# Reading a minibinder's interface with shikimate kinase

The target is a bacterial shikimate kinase: MVDIAWQSACFAILGNAGSGKSTLARWLASRLNAAILDLDTVAWLPGSEALRRAEADSREAVASFCRSHERWIVEGCYPGLIGEALSFKPRLIFLNPGEAQCLAHCRQRPWEAHKYDTPQAQDRQLPMLLDWVRGYYSRDDEFSLAAHRACFKSYRGPKAAFSSPLDLESSPQSLLDHLLRGDGALASQSSSEKKLSA

The starting design is a 75-residue minibinder: ELSLELTVERKEGEKPFDYLKSIISEAEKLAEENKGKKGSVRITLKNGDDVKSFSLPFEELNEQMIYAYLYKIFF

This is the structural model for those sequences.
Amino acid sequence: MVDIAWQSACFAILGNAGSGKSTLARWLASRLNAAILDLDTVAWLPGSEALRRAEADSREAVASFCRSHERWIVEGCYPGLIGEALSFKPRLIFLNPGEAQCLAHCRQRPWEAHKYDTPQAQDRQLPMLLDWVRGYYSRDDEFSLAAHRACFKSYRGPKAAFSSPLDLESSPQSLLDHLLRGDGALASQSSSEKKLSA
Amino acid sequence: ELSLELTVERKEGEKPFDYLKSIISEAEKLAEENKGKKGSVRITLKNGDDVKSFSLPFEELNEQMIYAYLYKIFF
């Protein structure tokens, strides 16, 4: 029997801002010795001004990352880029803890010196950020609950969706084992498909 | 090539969803007015004291791309 933790330690994590994607990604990576790709870093060109990277370049950056690491975690709110990672047949996690939890997490975020000159500048942006987070539940664009549900529903591989915050502390090994199985827990991660290099 | 500016100010008491829709509506109106032209627009969002800006080419003045830029501004 193959050790599923090592050979199947690839995850795509999807969800709203404030849903806990980055926290879960770091938790998984530390336990699996996996690399993390934050999709924000490939959707946009680096720098202080928002400059959109061409979609094909962003998809290639995701594909290159997934090919370059045996164990990896891709996390973000971009269904198209998540979809690129899904072509490598990882486990999919959808974090959907609800509006109140996402808003609470956004209010608690630490100062992001790479985006803001001061904590006060970040605090002044908070009302608009919260408006954006609330909109998740009523819009139908790619960053909406509807789009994320569609992405999750269409994936045929192992997956799990969570409608409340994950408890990463009480039973960490049990949670890890659950995440490694997914809803469609498999006898082997490669039993129904070709290798990552399709 | 054109370089245009669009400012969308949130009205006092305007609900968040309505403000986001007004940004989309103004951007799509500008795209229609400049259909077939080459250029870009700098969009400035004013929400009380919070002022943010981003720029995009005319071919990206659609709902999907506007939401992508809004996401980037906030995260």

The target site combines hydrophobic residues, including W44, M128, L129, W132 and F143, with charged ones such as D40, R109, D141 and E142. The binder meets it mainly through helix 2, with further contacts from helix 1, strand 3 and its terminal residue.

Every structure and outcome here is a prediction, with no binding experiment behind it. Each step edits the best design so far, called the parent sequence, and is compared with it.

## Y71→A

Does Y71→A improve recognition of the target? No, predicted recognition worsens. In helix 2, the tyrosine lies against target C77, Y78, W132 and F143. With alanine, the binder cannot be placed reliably, suggesting that this aromatic pocket needs a sizeable occupant.

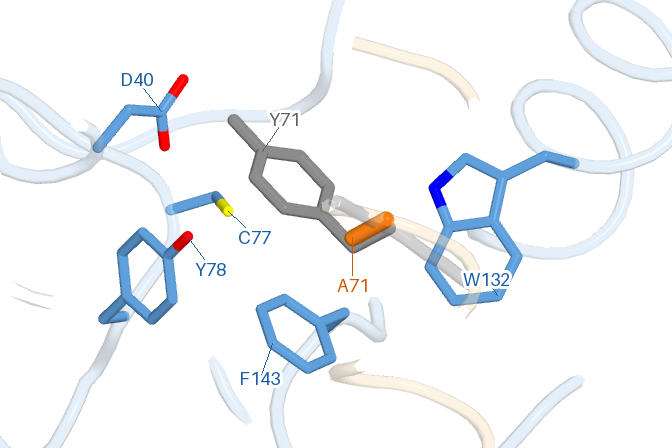
Y71→A overlaid on the parent's pose, with the old side chain gray, the new one orange, and target D40, C77, Y78, W132 and F143 blue. Each close-up shows one of several predicted models, with close polar atoms joined by dashes; some don't hold up in repeat predictions, and the text doesn't count them.

## P16→A/K72→A

Can P16→A/K72→A be regarded as beneficial? No, it is predicted to be detrimental. P16 in helix 1 rests on target D131, and K72 in helix 2 on target W44. Alanines may weaken both contacts, but the variant's pose is uncertain and neither edit can be singled out.

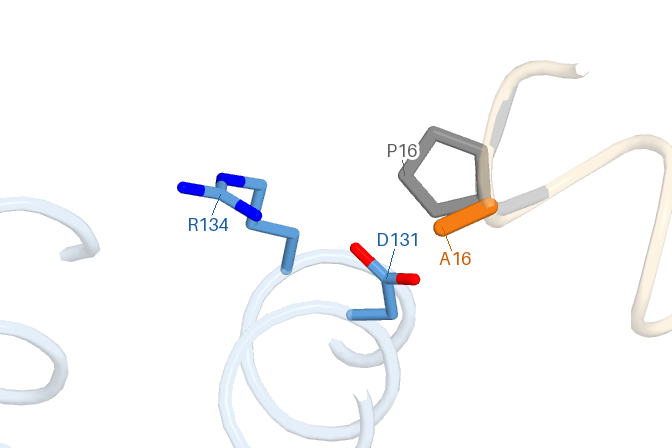
P16→A overlaid on the parent's pose, beside target D131 and R134.

## Y71→E/I73→A

Is the effect of Y71→E/I73→A on predicted affinity positive, negative or null? Negative, and no dependable pose emerges. Binder I73 only grazes target Y116, so suspicion falls on the glutamate, which would bring negative charge into the aromatic pocket near target D40. The pairing leaves that unproven.

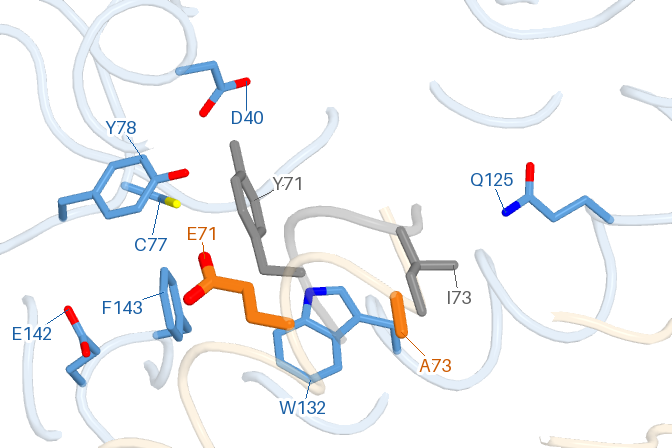
Y71→E/I73→A overlaid on the parent's pose, with target D40, Y78, W132 and F143.

## Y19→F/L70→V

Would you say Y19→F/L70→V pushes expected affinity up or down? Down. Y19 in helix 1 leans on target M128, while L70 in helix 2 brushes target W132. Removing a hydroxyl and shortening a leucine seem mild, yet the binder's placement becomes unreliable. The contacts do not say why.

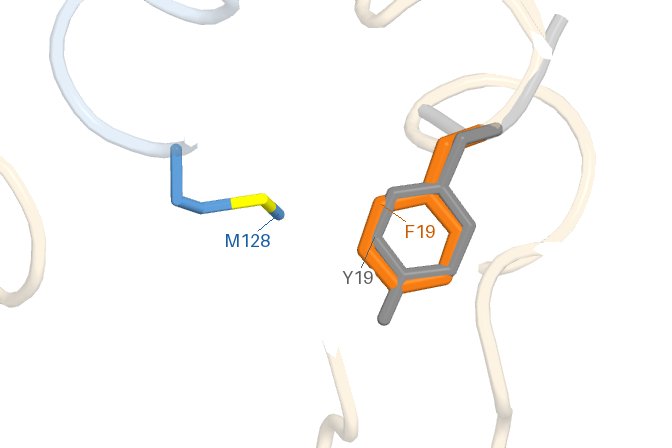
Y19→F overlaid on the parent's pose, next to target M128.

## K52→A

Is K52→A an upgrade? No, a predicted downgrade. This strand 3 lysine lies against target Y116, and the alanine variant finds no convincing pose. A methyl group is probably too short to reach the ring.

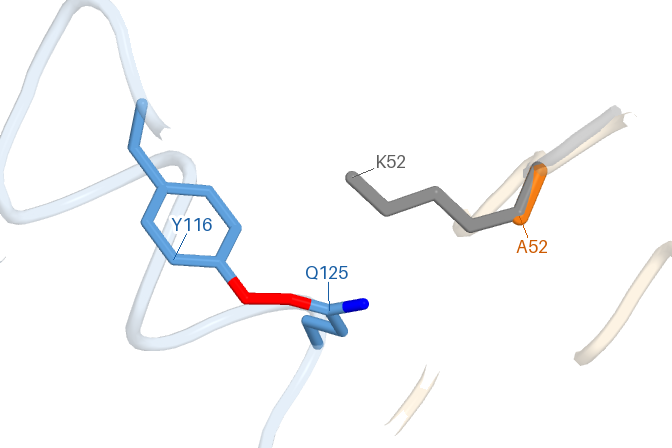
K52→A overlaid on the parent's pose, near target Y116 and Q125.

## K52→R

Does K52→R confer improved recognition? No; computed recognition is essentially unaffected. Arginine keeps the contact with target Y116, consistent with a need for length here. It also hydrogen-bonds to the backbone of target K115, without evident gain, so the parent sequence keeps lysine.

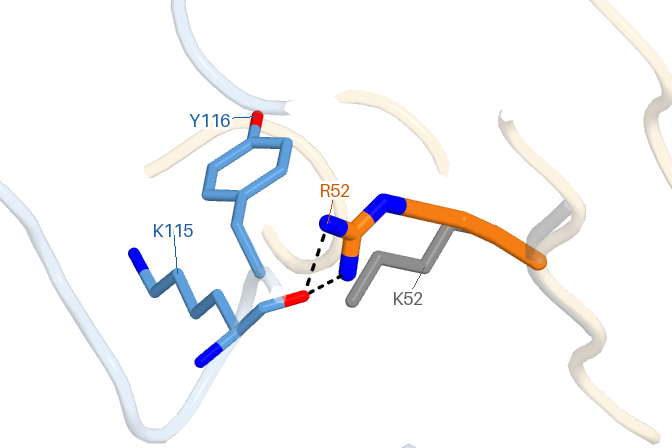
K52→R with the parent overlaid on the new pose, beside target K115 and Y116.

## L70→F/K72→I

Can we count L70→F/K72→I as beneficial for engagement? No, it is modelled as detrimental. The edits put a ring near target W132 and a branched side chain where lysine met target W44, leaving no trustworthy pose. Both variants lacking binder K72 have fared worse, which hints that its long, flexible chain matters, though neither isolates it.

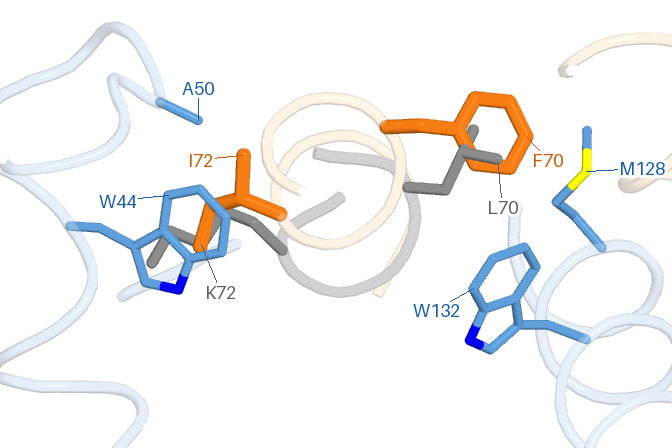
L70→F/K72→I with target W44, A50, M128 and W132.

## F75→V

Is the effect of F75→V on computed affinity positive, negative or null? Strongly positive. The binder's terminal phenylalanine touches target A17, L129 and W132, with its backbone hydrogen-bonded to target K115. Valine keeps all but the A17 contact and adds a backbone hydrogen bond to target R109, which binder F74 gives up.

A smaller side chain plausibly seats the chain end better, even though binder Q64 loses its hydrogen bond to target E142 and binder Y67 leaves target F143. This variant becomes the parent sequence.

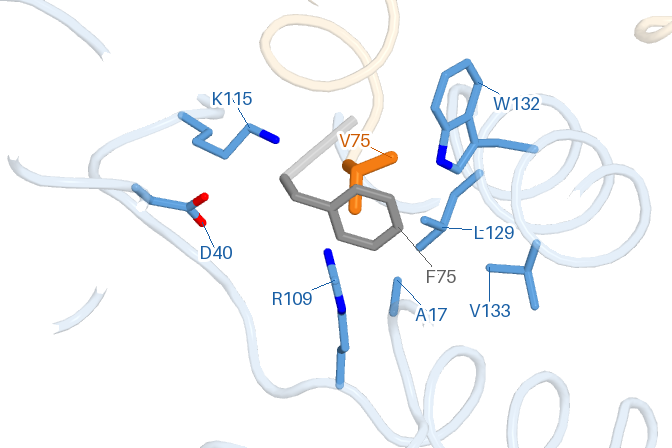
F75→V among target A17, R109, K115, L129 and W132.

## D50→F

Which way do you think D50→F pushes predicted affinity? Up, by a wide margin. In the current parent sequence, this strand 3 aspartate forms a salt bridge with target R124. Phenylalanine instead settles against target Y116 and Q125, and covering that surface may be worth more than a charge pair competing with water.

Elsewhere, binder N47 gains a hydrogen bond to target Q125 and binder Q64 one to the backbone of target E142, while binder F17 loses one to target D131. F50 is carried forward.

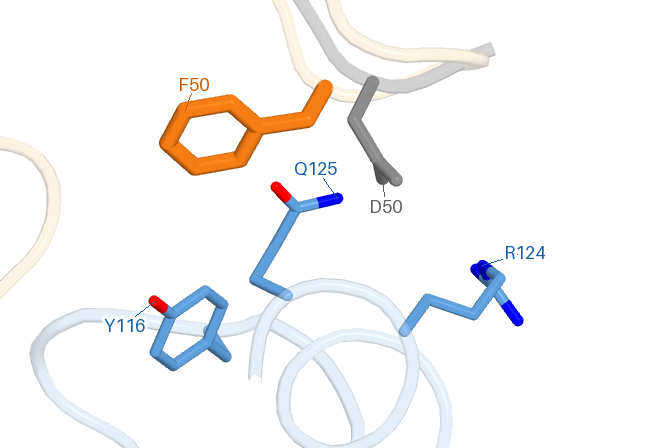
D50→F beside target Y116, R124 and Q125.

## F50→L/V75→M

Is F50→L/V75→M an upgrade? No, a large predicted downgrade. Leucine still meets target Q125 but loses Y116. Methionine reaches target A17, as phenylalanine did, and its backbone bonds to target K115 instead of R109. Both earlier gains appear to be eroded, in unknown proportions.

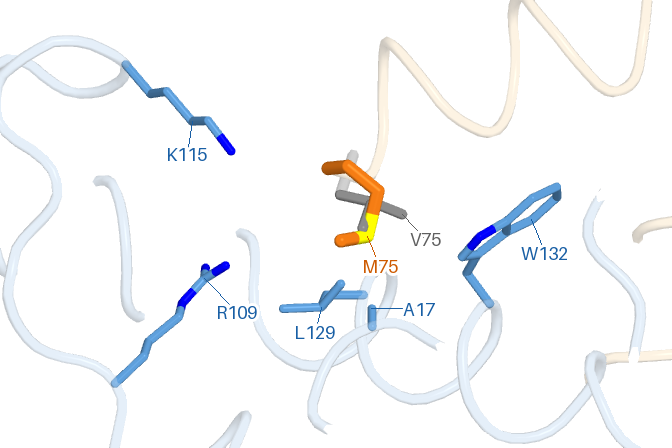
V75→M among target A17, R109, K115, L129 and W132.

## Q64→F/Y67→H

Does Q64→F/Y67→H improve recognition? No, modelled recognition worsens. Q64 in helix 2 touches target D141 and hydrogen-bonds to the backbone of E142, whereas phenylalanine finds no lasting partner. Histidine keeps the tyrosine's contacts with target W132, R139 and D141 and adds a hydrogen bond to D141. Losing glutamine therefore looks the likelier cause, though it is not tested alone.

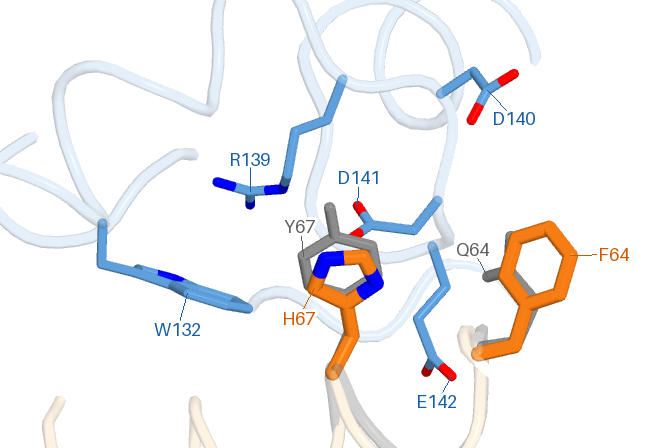
Q64→F/Y67→H with target W132, R139, D141 and E142.

## L70→R

Can L70→R be regarded as beneficial? No, it is predicted to be highly detrimental. Leucine now sits against target W132, and with arginine the complex has no reliable arrangement. The likely cost is burying a charge against a hydrophobic surface.

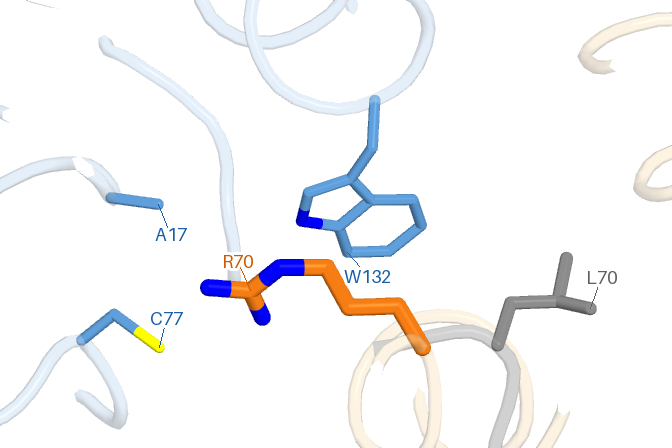
L70→R near target A17, C77 and W132.

## F17→S

Is the effect of F17→S on expected affinity positive, negative or null? Roughly null. This helix 1 phenylalanine scarcely reaches target D131. Serine hydrogen-bonds to that residue through its backbone, so the side chain seems to matter little. The parent sequence retains F17.

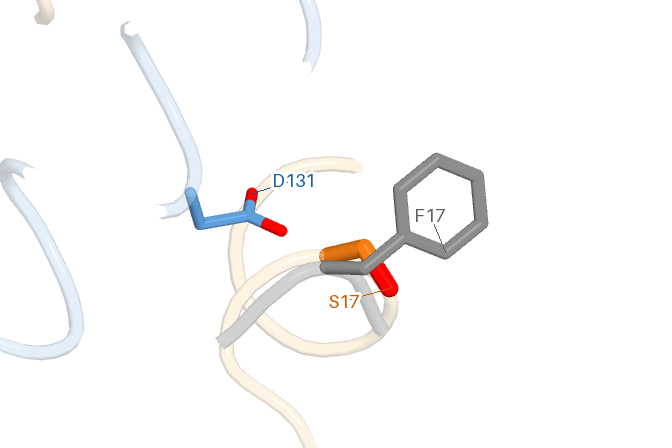
F17→S beside target D131.

## F54→I/F74→I

In your view, does F54→I/F74→I move modelled affinity up or down? Down. On strand 3, position 54 loses its faint contact with target E49 and A50. In helix 2, I74 keeps target M128 and adds L129 and W132, but binder P16 and L20 both lose M128. Disturbed packing of helix 1 may outweigh the new contacts, and either edit could be responsible.

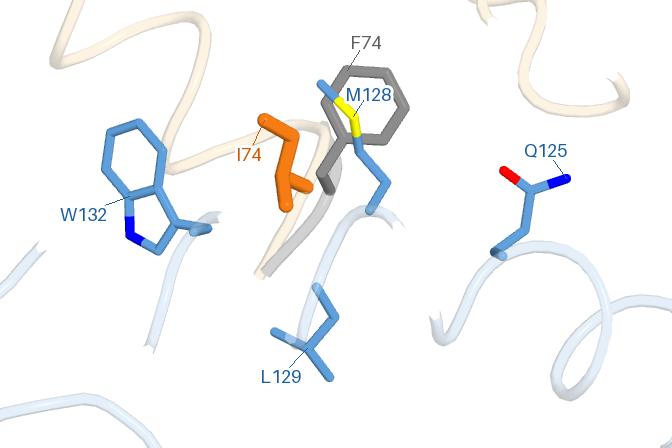
F74→I with target Q125, M128, L129 and W132.

## Y67→E/A68→R

Is Y67→E/A68→R an upgrade? No, a steep predicted downgrade. Glutamate loses the tyrosine's contacts with target W132 and R139 and sits beside the like-charged D141. Arginine keeps the alanine's contacts with target W44 and F143 and forms salt bridges with target E55 and E142, but also approaches target R52. Repulsion and lost packing seem to outweigh the new charge pairs.

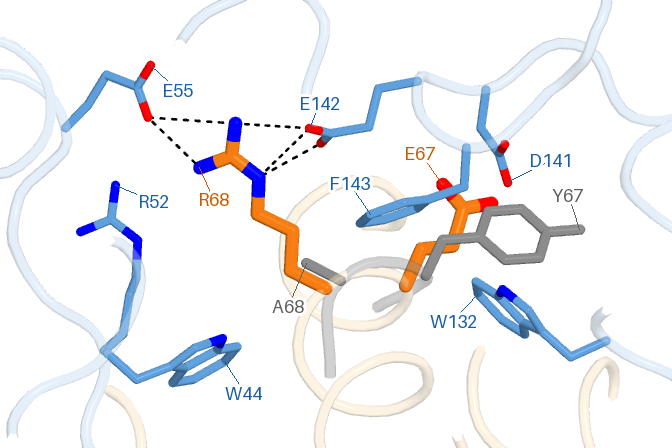
Y67→E/A68→R with target R52, E55, W132, D141 and E142.

## E63→K/L70→Y

Does E63→K/L70→Y confer improved recognition? Yes, predicted recognition improves. E63 in helix 2 lies near target D140, and lysine removes that pairing of like charges while hardly making contact itself. Tyrosine extends position 70 from target W132 to M128 as well, and binder R10 also gains M128. Charge relief and broader packing may both help, but their shares cannot be separated. Both edits enter the parent sequence.

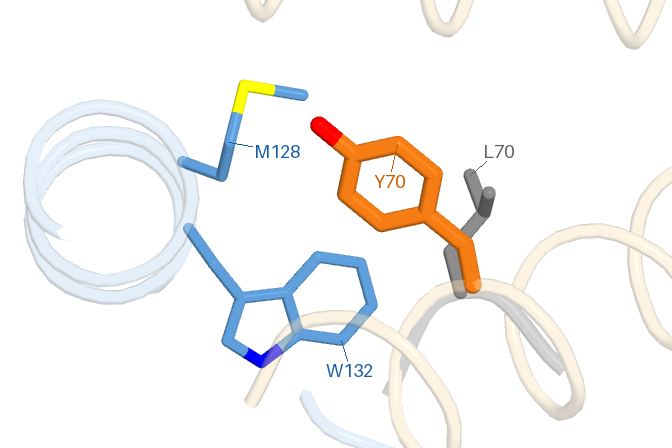
L70→Y beside target M128 and W132.

## Y71→R

Can Y71→R be called beneficial for engagement? No, it is predicted to be about neutral. Arginine replaces the tyrosine's hydrogen bond to target D40 with a salt bridge, keeps target C77, W132 and F143, and hydrogen-bonds to target Y78. Unlike alanine or glutamate, it apparently both fills the pocket and complements its acid. The parent sequence keeps Y71.

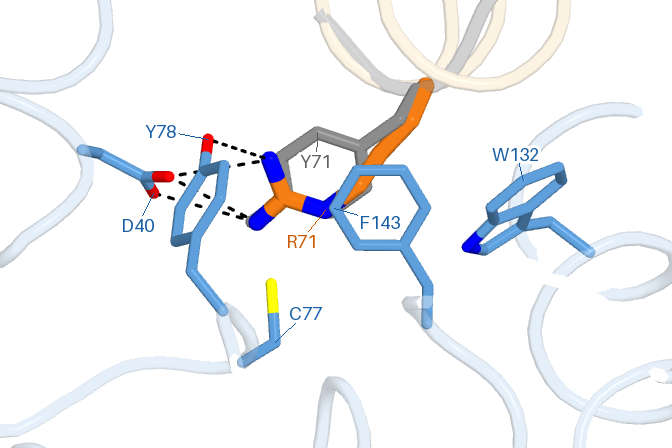
Y71→R among target D40, C77, Y78, W132 and F143.

## Y19→I/V75→F

Is the effect of Y19→I/V75→F on predicted affinity positive, negative or null? Strongly negative. Isoleucine retains little of the tyrosine's contact with target M128. Phenylalanine again reaches target A17, and its backbone bonds to target K115 in place of R109. This fits the earlier preference for valine, although both edits may contribute.

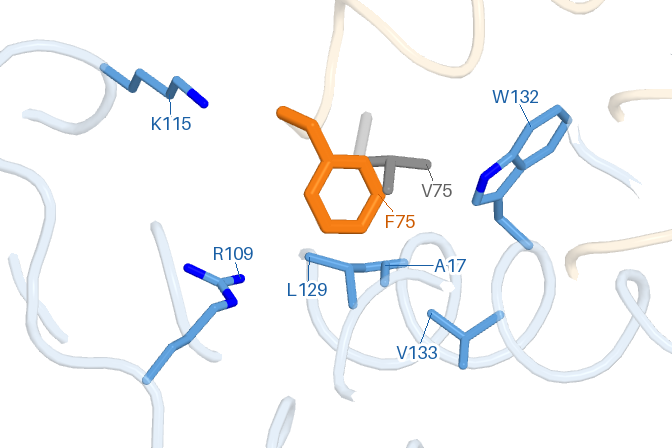
V75→F among target A17, R109, K115, L129 and W132.

## D50→F/E63→K/L70→Y/F75→V

The best design carries these four edits, and its predicted binding is far better than the starting design's: ELSLELTVERKEGEKPFDYLKSIISEAEKLAEENKGKKGSVRITLKNGDFVKSFSLPFEELNKQMIYAYYYKIFV

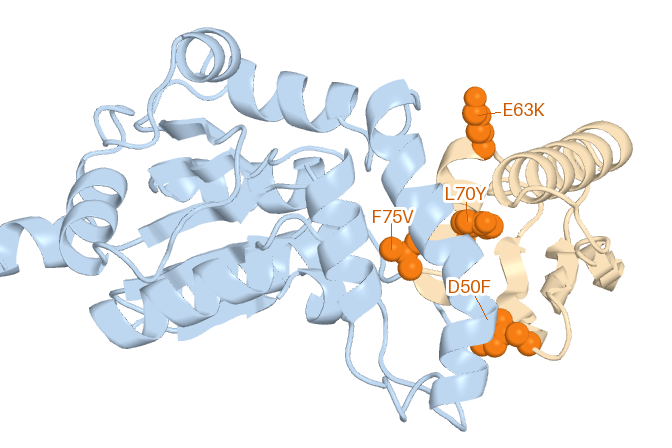
The whole final complex, with the target pale blue, the binder pale orange and the side chains that differ from the start as orange spheres.

So what does this target want from a binder? The predictions favor an aromatic face on helix 2, with Y67, Y70 and Y71 gathered around target W132 and F74 against target M128. Position 71 appears to need a large side chain that can also bond to target D40, either tyrosine or arginine. The clearest single gains come from a compact valine at 75, its backbone reaching target R109, and a phenylalanine at 50 against target Y116 and Q125.

In the starting design, the predictions also favor a long side chain, lysine or arginine, at binder position 52. Paired edits give weaker support for keeping binder P16, Y19, Q64 and K72, while position 17 tolerates serine.

The predictions disfavor alanine at 52 or 71, arginine at 70 and bulk at 75. More tentatively, they disfavor acidic side chains at 63, 67 and 71, where the binder faces the target's own D140, D141 and D40.